The target is a flagellar basal-body/hook protein C-terminal domain-containing protein from Alteromonadaceae: MPNGIENSNLSSALYAGVQGYNQGAEQVTRASIDLASSNNPNRQSPVNINQSAVEIISGTNQAEASARVIKAADETLGTIIDTFA

Our starting binder is a 75-residue minibinder with three helices: SPLQALKKRMLQRVIDFKKKVENSDAPTKKELLSTADKFIDALEKYVAGDDSLEVFQDIGNYASEIKDLRIKDAQ

This is the structural model for those sequences.
Amino acid sequence: MPNGIENSNLSSALYAGVQGYNQGAEQVTRASIDLASSNNPNRQSPVNINQSAVEIISGTNQAEASARVIKAADETLGTIIDTFA
Amino acid sequence: SPLQALKKRMLQRVIDFKKKVENSDAPTKKELLSTADKFIDALEKYVAGDDSLEVFQDIGNYASEIKDLRIKDAQ
Repeated sequence: MPNGIENSNLSSALYAGVQGYNQGAEQVTRASIDLASSNNPNRQSPVNINQSAVEIISGTNQAEASARVIKAADETLGTIIDTFA
Repeated sequence: SPLQALKKRMLQRVIDFKKKVENSDAPTKKELLSTADKFIDALEKYVAGDDSLEVFQDIGNYASEIKDLRIKDAQ
């Protein structure tokens, strides 16, 4: 498909990319807090450590994938506005 | 952060574009400069952390206007 509607793709890509980045970062933050709390011997056992580690990894992967989408949108903008004077 | 760096890079692209337009004889120069100023304003909100749909729509709309003006100048 040609990029003839690149502008709506640009806004959609930025929106999705920033939302995905924020969601991944929030997941990493929450899982990191949960993991830190699992070091408390007075509470839940270390059984939750595996789930927190998975959530950190998946949140990091989501944030990285989202950053690549935003980078692609930036490069698309460059093709539109870069000019030889 | 890596996201913040990407946002600032986008803003710098339009700032640099505006400078090139200022030094050009493009037929739609006045329109290009006006649109570039609005684009920079939207991108400054984006860099400042404004994640509203309106900001993203503005970014897309101003990029489209520049593309259309550039096509018109090339005719």

Let's look at the site. The target's helices present a hydrophobic surface that includes Leu14, Tyr15, Val18, Ile70, Leu77 and Ile81, with the acidic Asp74 alongside and Phe84 in the tail beyond. Every structure and outcome here is computed, not measured. We compare each trial with the baseline, the best design up to that point.

## Trial 1: Positions 13 and 51

We begin with R13E + D51S, which is predicted to impair binding severely. In the baseline, binder Arg13 forms salt bridges with target Asp74 and Asp82, while binder Asp51 hydrogen-bonds to target Asn22. The variant cannot be placed reliably. Repulsion between acids is a plausible cause, although both changes may contribute.

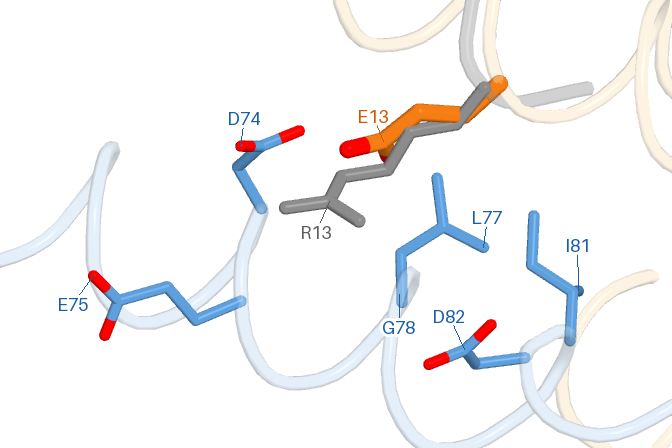
R13E near target Asp74, Leu77 and Asp82, with the old side chain in gray, the new one in orange and target residues in blue. The close-ups each come from a single predicted structure, whose polar contacts are dashed; only those that persist from model to model count as bonds in the text.

## Trial 2: Positions 39 and 56

With F39L + F56E, predicted binding is essentially unchanged. The smaller Leu39 only grazes target Leu77, and Glu56 keeps target Leu14 and Tyr15 but loses Val18. Elsewhere, binder Tyr46 gains target Leu14 as binder Ile66 loses target Ile81. Neither phenylalanine appears indispensable, but the baseline stays.

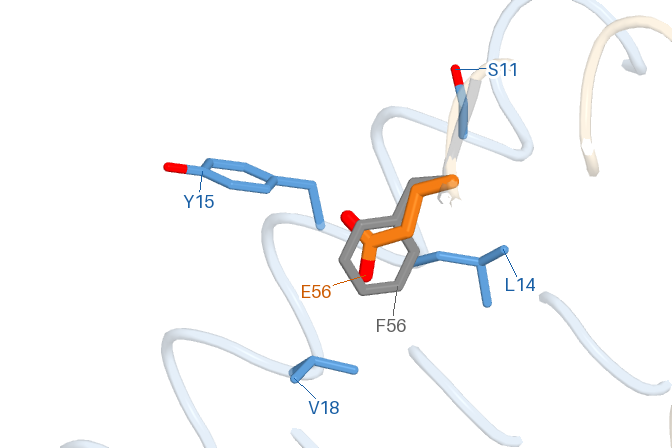
F56E beside target Leu14, Tyr15 and Val18.

## Trial 3: Positions 10 and 51

Next, M10I + D51T underperforms badly in silico, giving no dependable complex. Binder Met10 normally lies against target Leu14, Asp74 and Leu77. A branched isoleucine may fit poorly there, but we have also replaced the hydrogen-bond partner of target Asn22.

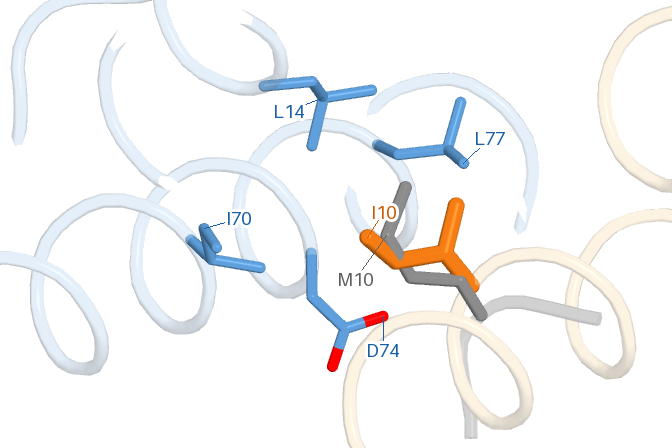
M10I among target Leu14, Asp74 and Leu77.

## Trial 4: Positions 6 and 39

L6D + F39R is computed to be highly unfavorable, and the binding mode becomes uncertain. In the baseline, binder Leu6 rests on target Ile70 and Lys71, and binder Phe39 on target Leu77. Both changes put charge where nonpolar side chains sat, probably making those positions costly to bury.

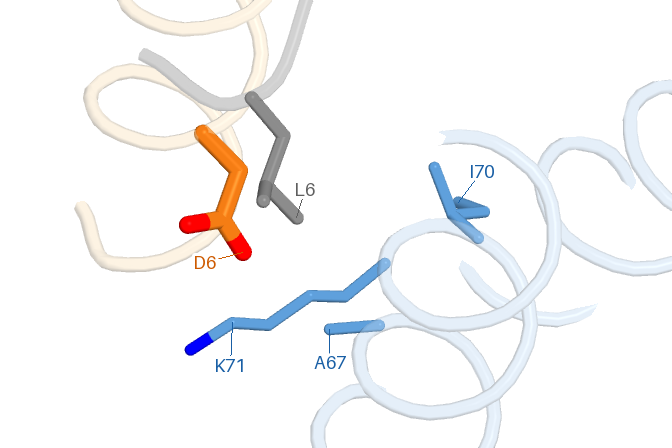
L6D near target Ala67, Ile70 and Lys71.

## Trial 5: Position 46

Now a single change, Y46F, is predicted to improve binding. Binder Tyr46 only skims target Leu14, Val18 and Ile70, whereas phenylalanine settles against the first two. Removing the hydroxyl presumably suits this nonpolar patch. We carry Y46F forward.

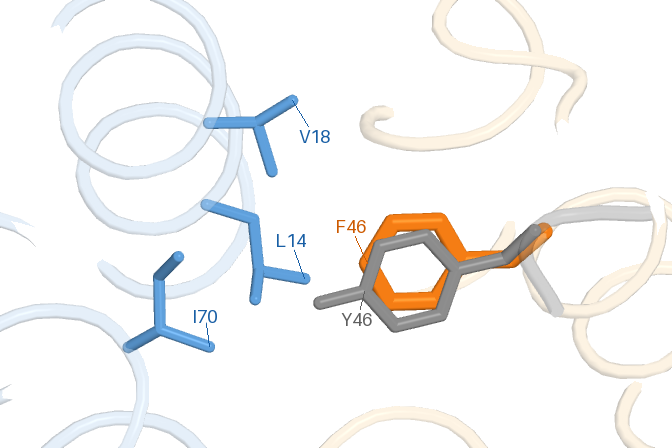
Y46F facing target Leu14, Val18 and Ile70.

## Trial 6: Position 10

With M10Y, predicted binding is sharply reduced. Methionine's fit against target Leu14, Asp74 and Leu77 gives way to no credible arrangement at all. This spot may need a slim, flexible chain, which would also fit the isoleucine result.

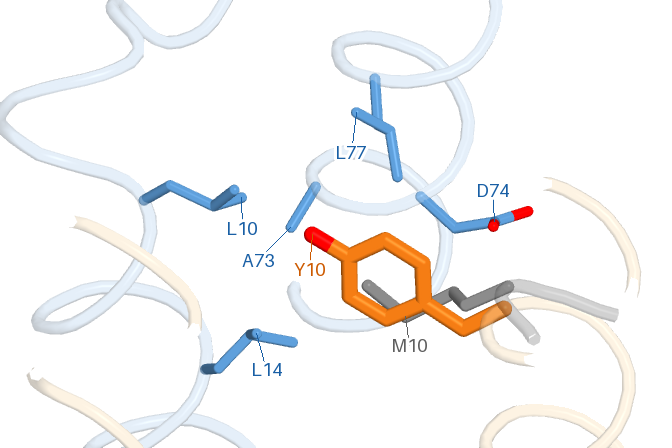
M10Y among target Leu10, Leu14, Asp74 and Leu77.

## Trial 7: Positions 56 and 64

F56I + S64A outperforms the baseline in silico. Ile56 meets the same target residues as the phenylalanine: Ser11, Leu14, Tyr15 and Val18. Ala64 gives up serine's hydrogen bond to target Asn7. These contacts don't explain the gain, but both changes join the baseline.

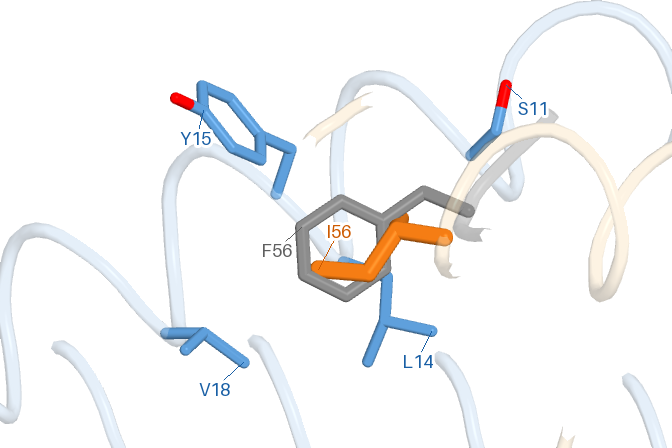
F56I against target Ser11, Leu14, Tyr15 and Val18.

## Trial 8: Positions 10 and 70

M10Y + R70Q is predicted to impair binding greatly, leaving no trustworthy complex. In the baseline, binder Arg70 hydrogen-bonds to target Ile80 and Thr83 and leans on Phe84. Since M10Y alone is already so damaging, we learn little about the glutamine.

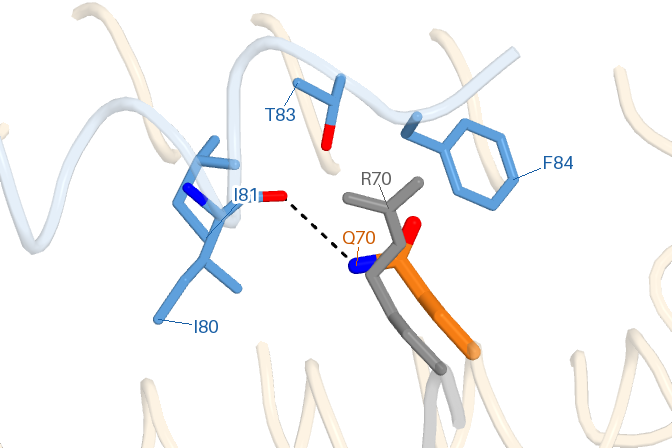
R70Q near target Ile80, Thr83 and Phe84.

## Trial 9: Positions 9 and 67

The pair R9A + K67Y is computed to be unfavorable. Ala9 cannot make arginine's salt bridge to target Asp74, while binder position 67 makes only glancing contact either way. Binder Arg13 and Val14 also lose their packing against target Ile81. The missing bridge is a likely cause, though it isn't tested alone.

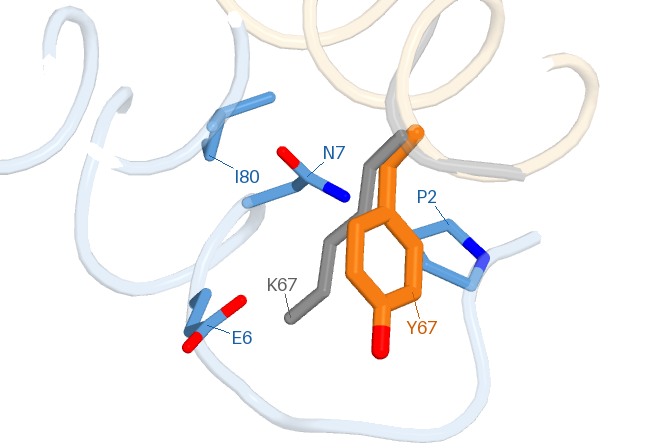
K67Y near target Glu6, Asn7 and Ile80.

## Trial 10: Position 32

L32W leaves predicted binding about the same. Tryptophan rests against target Phe84, which leucine hardly reaches, and a little packing is added elsewhere. However, binder Arg13 loses target Ile81 and Asp82, and binder Arg70 loses its hydrogen bond to target Ile80. Gains and losses may cancel, and Leu32 stays.

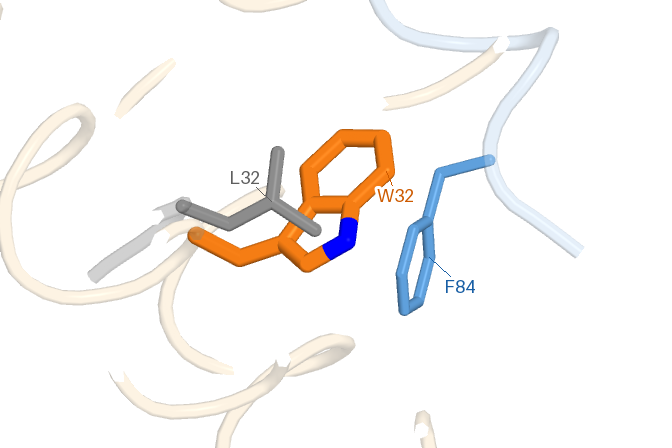
L32W beside target Phe84.

## Trial 11: Positions 46 and 51

F46Y + D51F underperforms by a wide margin in silico. Tyr46 still contacts target Leu14 and Val18. Phe51 keeps target Val18 but cannot hydrogen-bond to Asn22, and binder Ile56 loses target Val18. We have undone an earlier gain, and the missing hydrogen bond plausibly adds to the cost.

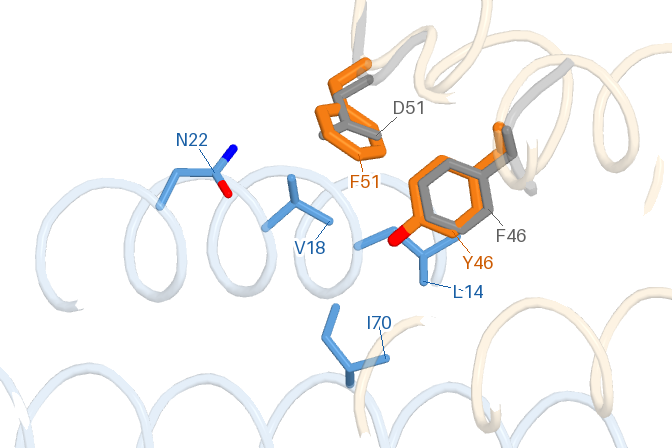
F46Y + D51F with target Leu14, Val18 and Asn22.

## Trial 12: Positions 46 and 57

For F46L + Q57Y, predicted binding is reduced. Leu46 loses target Val18 and scarcely reaches Leu14, and binder Ile56 also slips off Val18. Tyr57 makes fuller contact with target Ser11 than glutamine does. One reading is that leucine is too small to stand in for the ring at binder position 46.

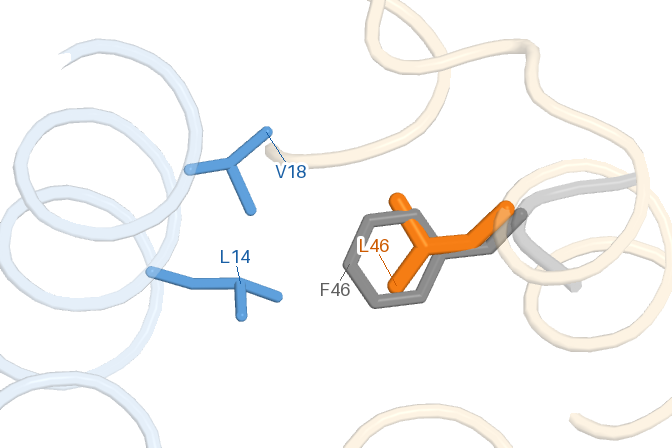
F46L facing target Leu14 and Val18.

## Trial 13: Position 13

On its own, R13F is computed to be strongly unfavorable, with no convincing bound structure. Phenylalanine can supply neither arginine's salt bridges to target Asp74 and Asp82 nor its hydrogen bond to the Asp74 backbone. Together with the glutamate result, this suggests a need for a positively charged hydrogen-bond donor.

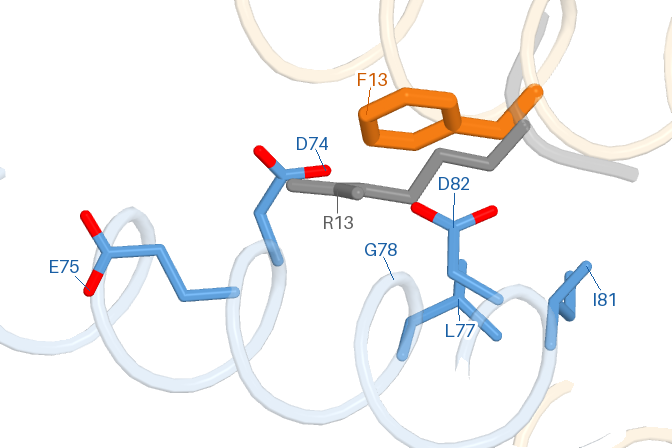
R13F near target Asp74, Leu77, Ile81 and Asp82.

## Trial 14: Positions 24 and 26

Moving to a binder loop, S24Y + A26V has little effect on predicted binding. Both positions touch target Phe84 before and after, while binder Val14 loses target Ile81. The extra bulk finds no new partner, and we keep the baseline.

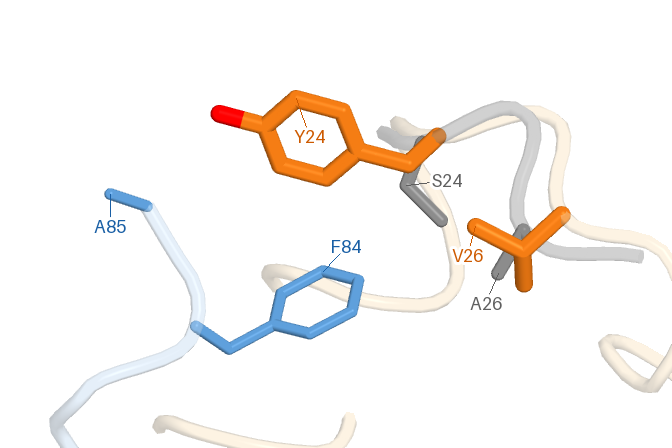
S24Y + A26V beside target Phe84 and Ala85.

## Trial 15: Positions 6 and 67

L6F + K67L is computed to be roughly neutral. Phe6 retains target Ile70 and Lys71 and adds Asp74, while Leu67 only brushes target Ile80. Binder position 6 seems to tolerate a larger hydrophobic group, but neither change is kept.

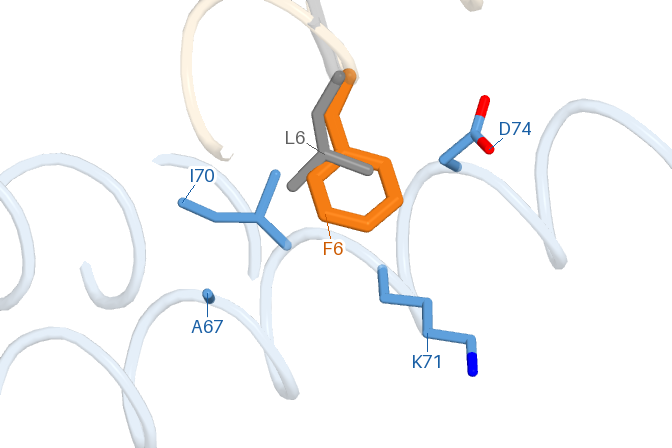
L6F against target Ile70, Lys71 and Asp74.

## Trial 16: Positions 51 and 70

With D51E + R70I, predicted binding is improved. Glu51 preserves the contact with target Val18 and the hydrogen bond to Asn22. Binder Ile70 gives up arginine's hydrogen bonds and lies against target Thr83 and Phe84, and binder Leu32 now meets Phe84 too.

Meanwhile, binder Arg13 and Val14 lose target Ile81, and Arg13's bridge to target Asp82 goes. Nonpolar packing around the tail may outweigh those losses, but we can't divide the credit. Both changes go forward.

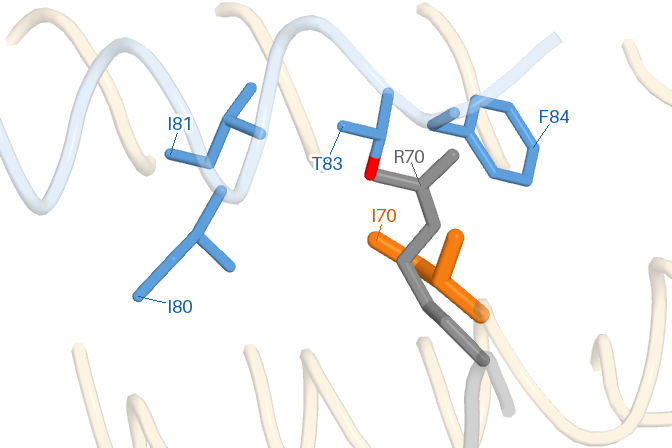
R70I near target Ile80, Thr83 and Phe84.

## Trial 17: Position 64

A64S performs on a par with the baseline in silico. Serine sits more closely against target Asn7 than alanine does, to no evident benefit, so Ala64 stays. This hints that F56I supplied the gain in trial 7, although the background now differs.

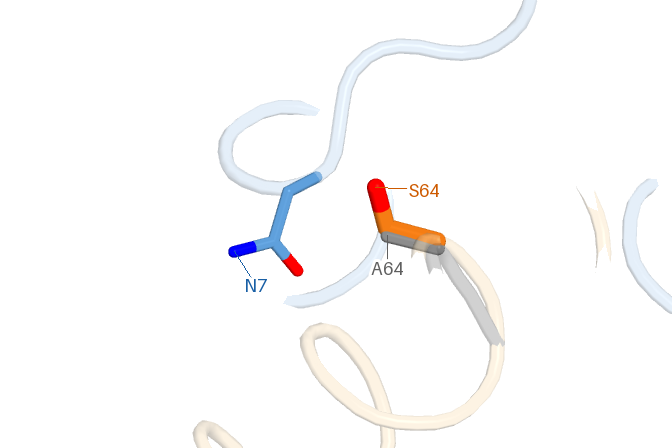
A64S beside target Asn7.

## Trial 18: Positions 17 and 20

F17V + K20I is predicted to impair binding substantially. Val17 keeps target Ile81 but loses Phe84, while Ile20 touches Phe84 as lysine does. Losing the contact between aromatic rings is a reasonable explanation, though removing the lysine could matter too.

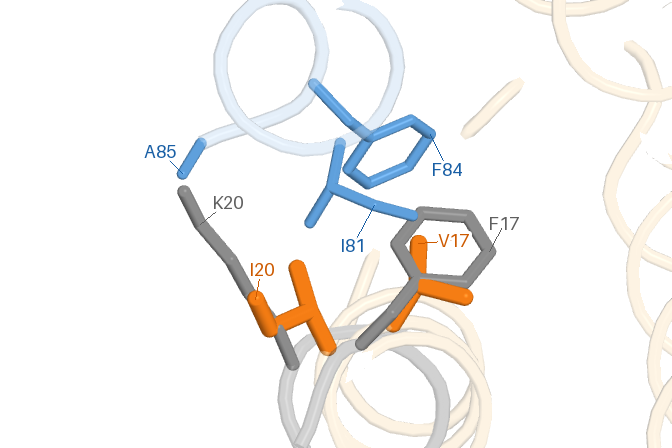
F17V + K20I with target Ile81, Phe84 and Ala85.

## The resulting design

The best design overall comes from trial 16 and far outperforms the start in silico, with a confidently predicted interface. It carries Y46F + D51E + F56I + S64A + R70I: SPLQALKKRMLQRVIDFKKKVENSDAPTKKELLSTADKFIDALEKFVAGDESLEVIQDIGNYAAEIKDLIIKDAQ

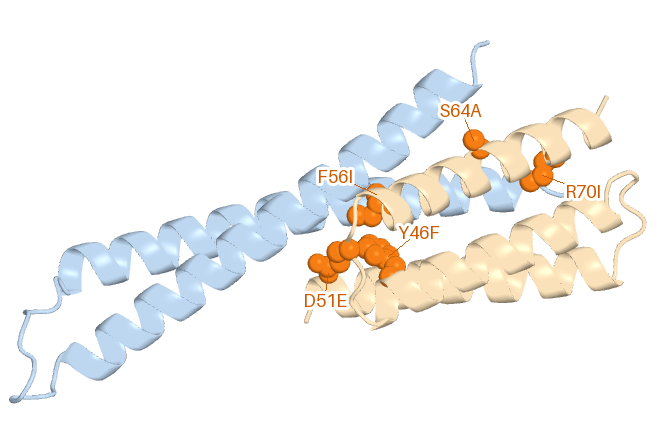
The whole final complex, with the target in pale blue, the binder in pale orange and side chains that differ from the start as orange spheres.

So what does this target want? On the binder's first helix, the predictions favor a flexible Met10 against target Leu14 and Leu77, and a positive Arg13 at target Asp74. Paired changes also point to Arg9 for that same acid, a hydrophobic residue at binder position 6, and an aromatic Phe17 against target Ile81 and Phe84.

Around target Leu14 and Val18, they favor binder Phe46 and probably Ile56, with a side chain at position 51 that can hydrogen-bond to target Asn22. At the target's tail, a nonpolar binder Ile70 does well, at least in combination with Glu51.

They argue against tyrosine at binder position 10 and against replacing Arg13. Less directly, they disfavor branching at 10, charge at 6 and 39 together, and smaller side chains at 17 or 46. Simply adding bulk at 24, 26 or 32 brings no predicted benefit.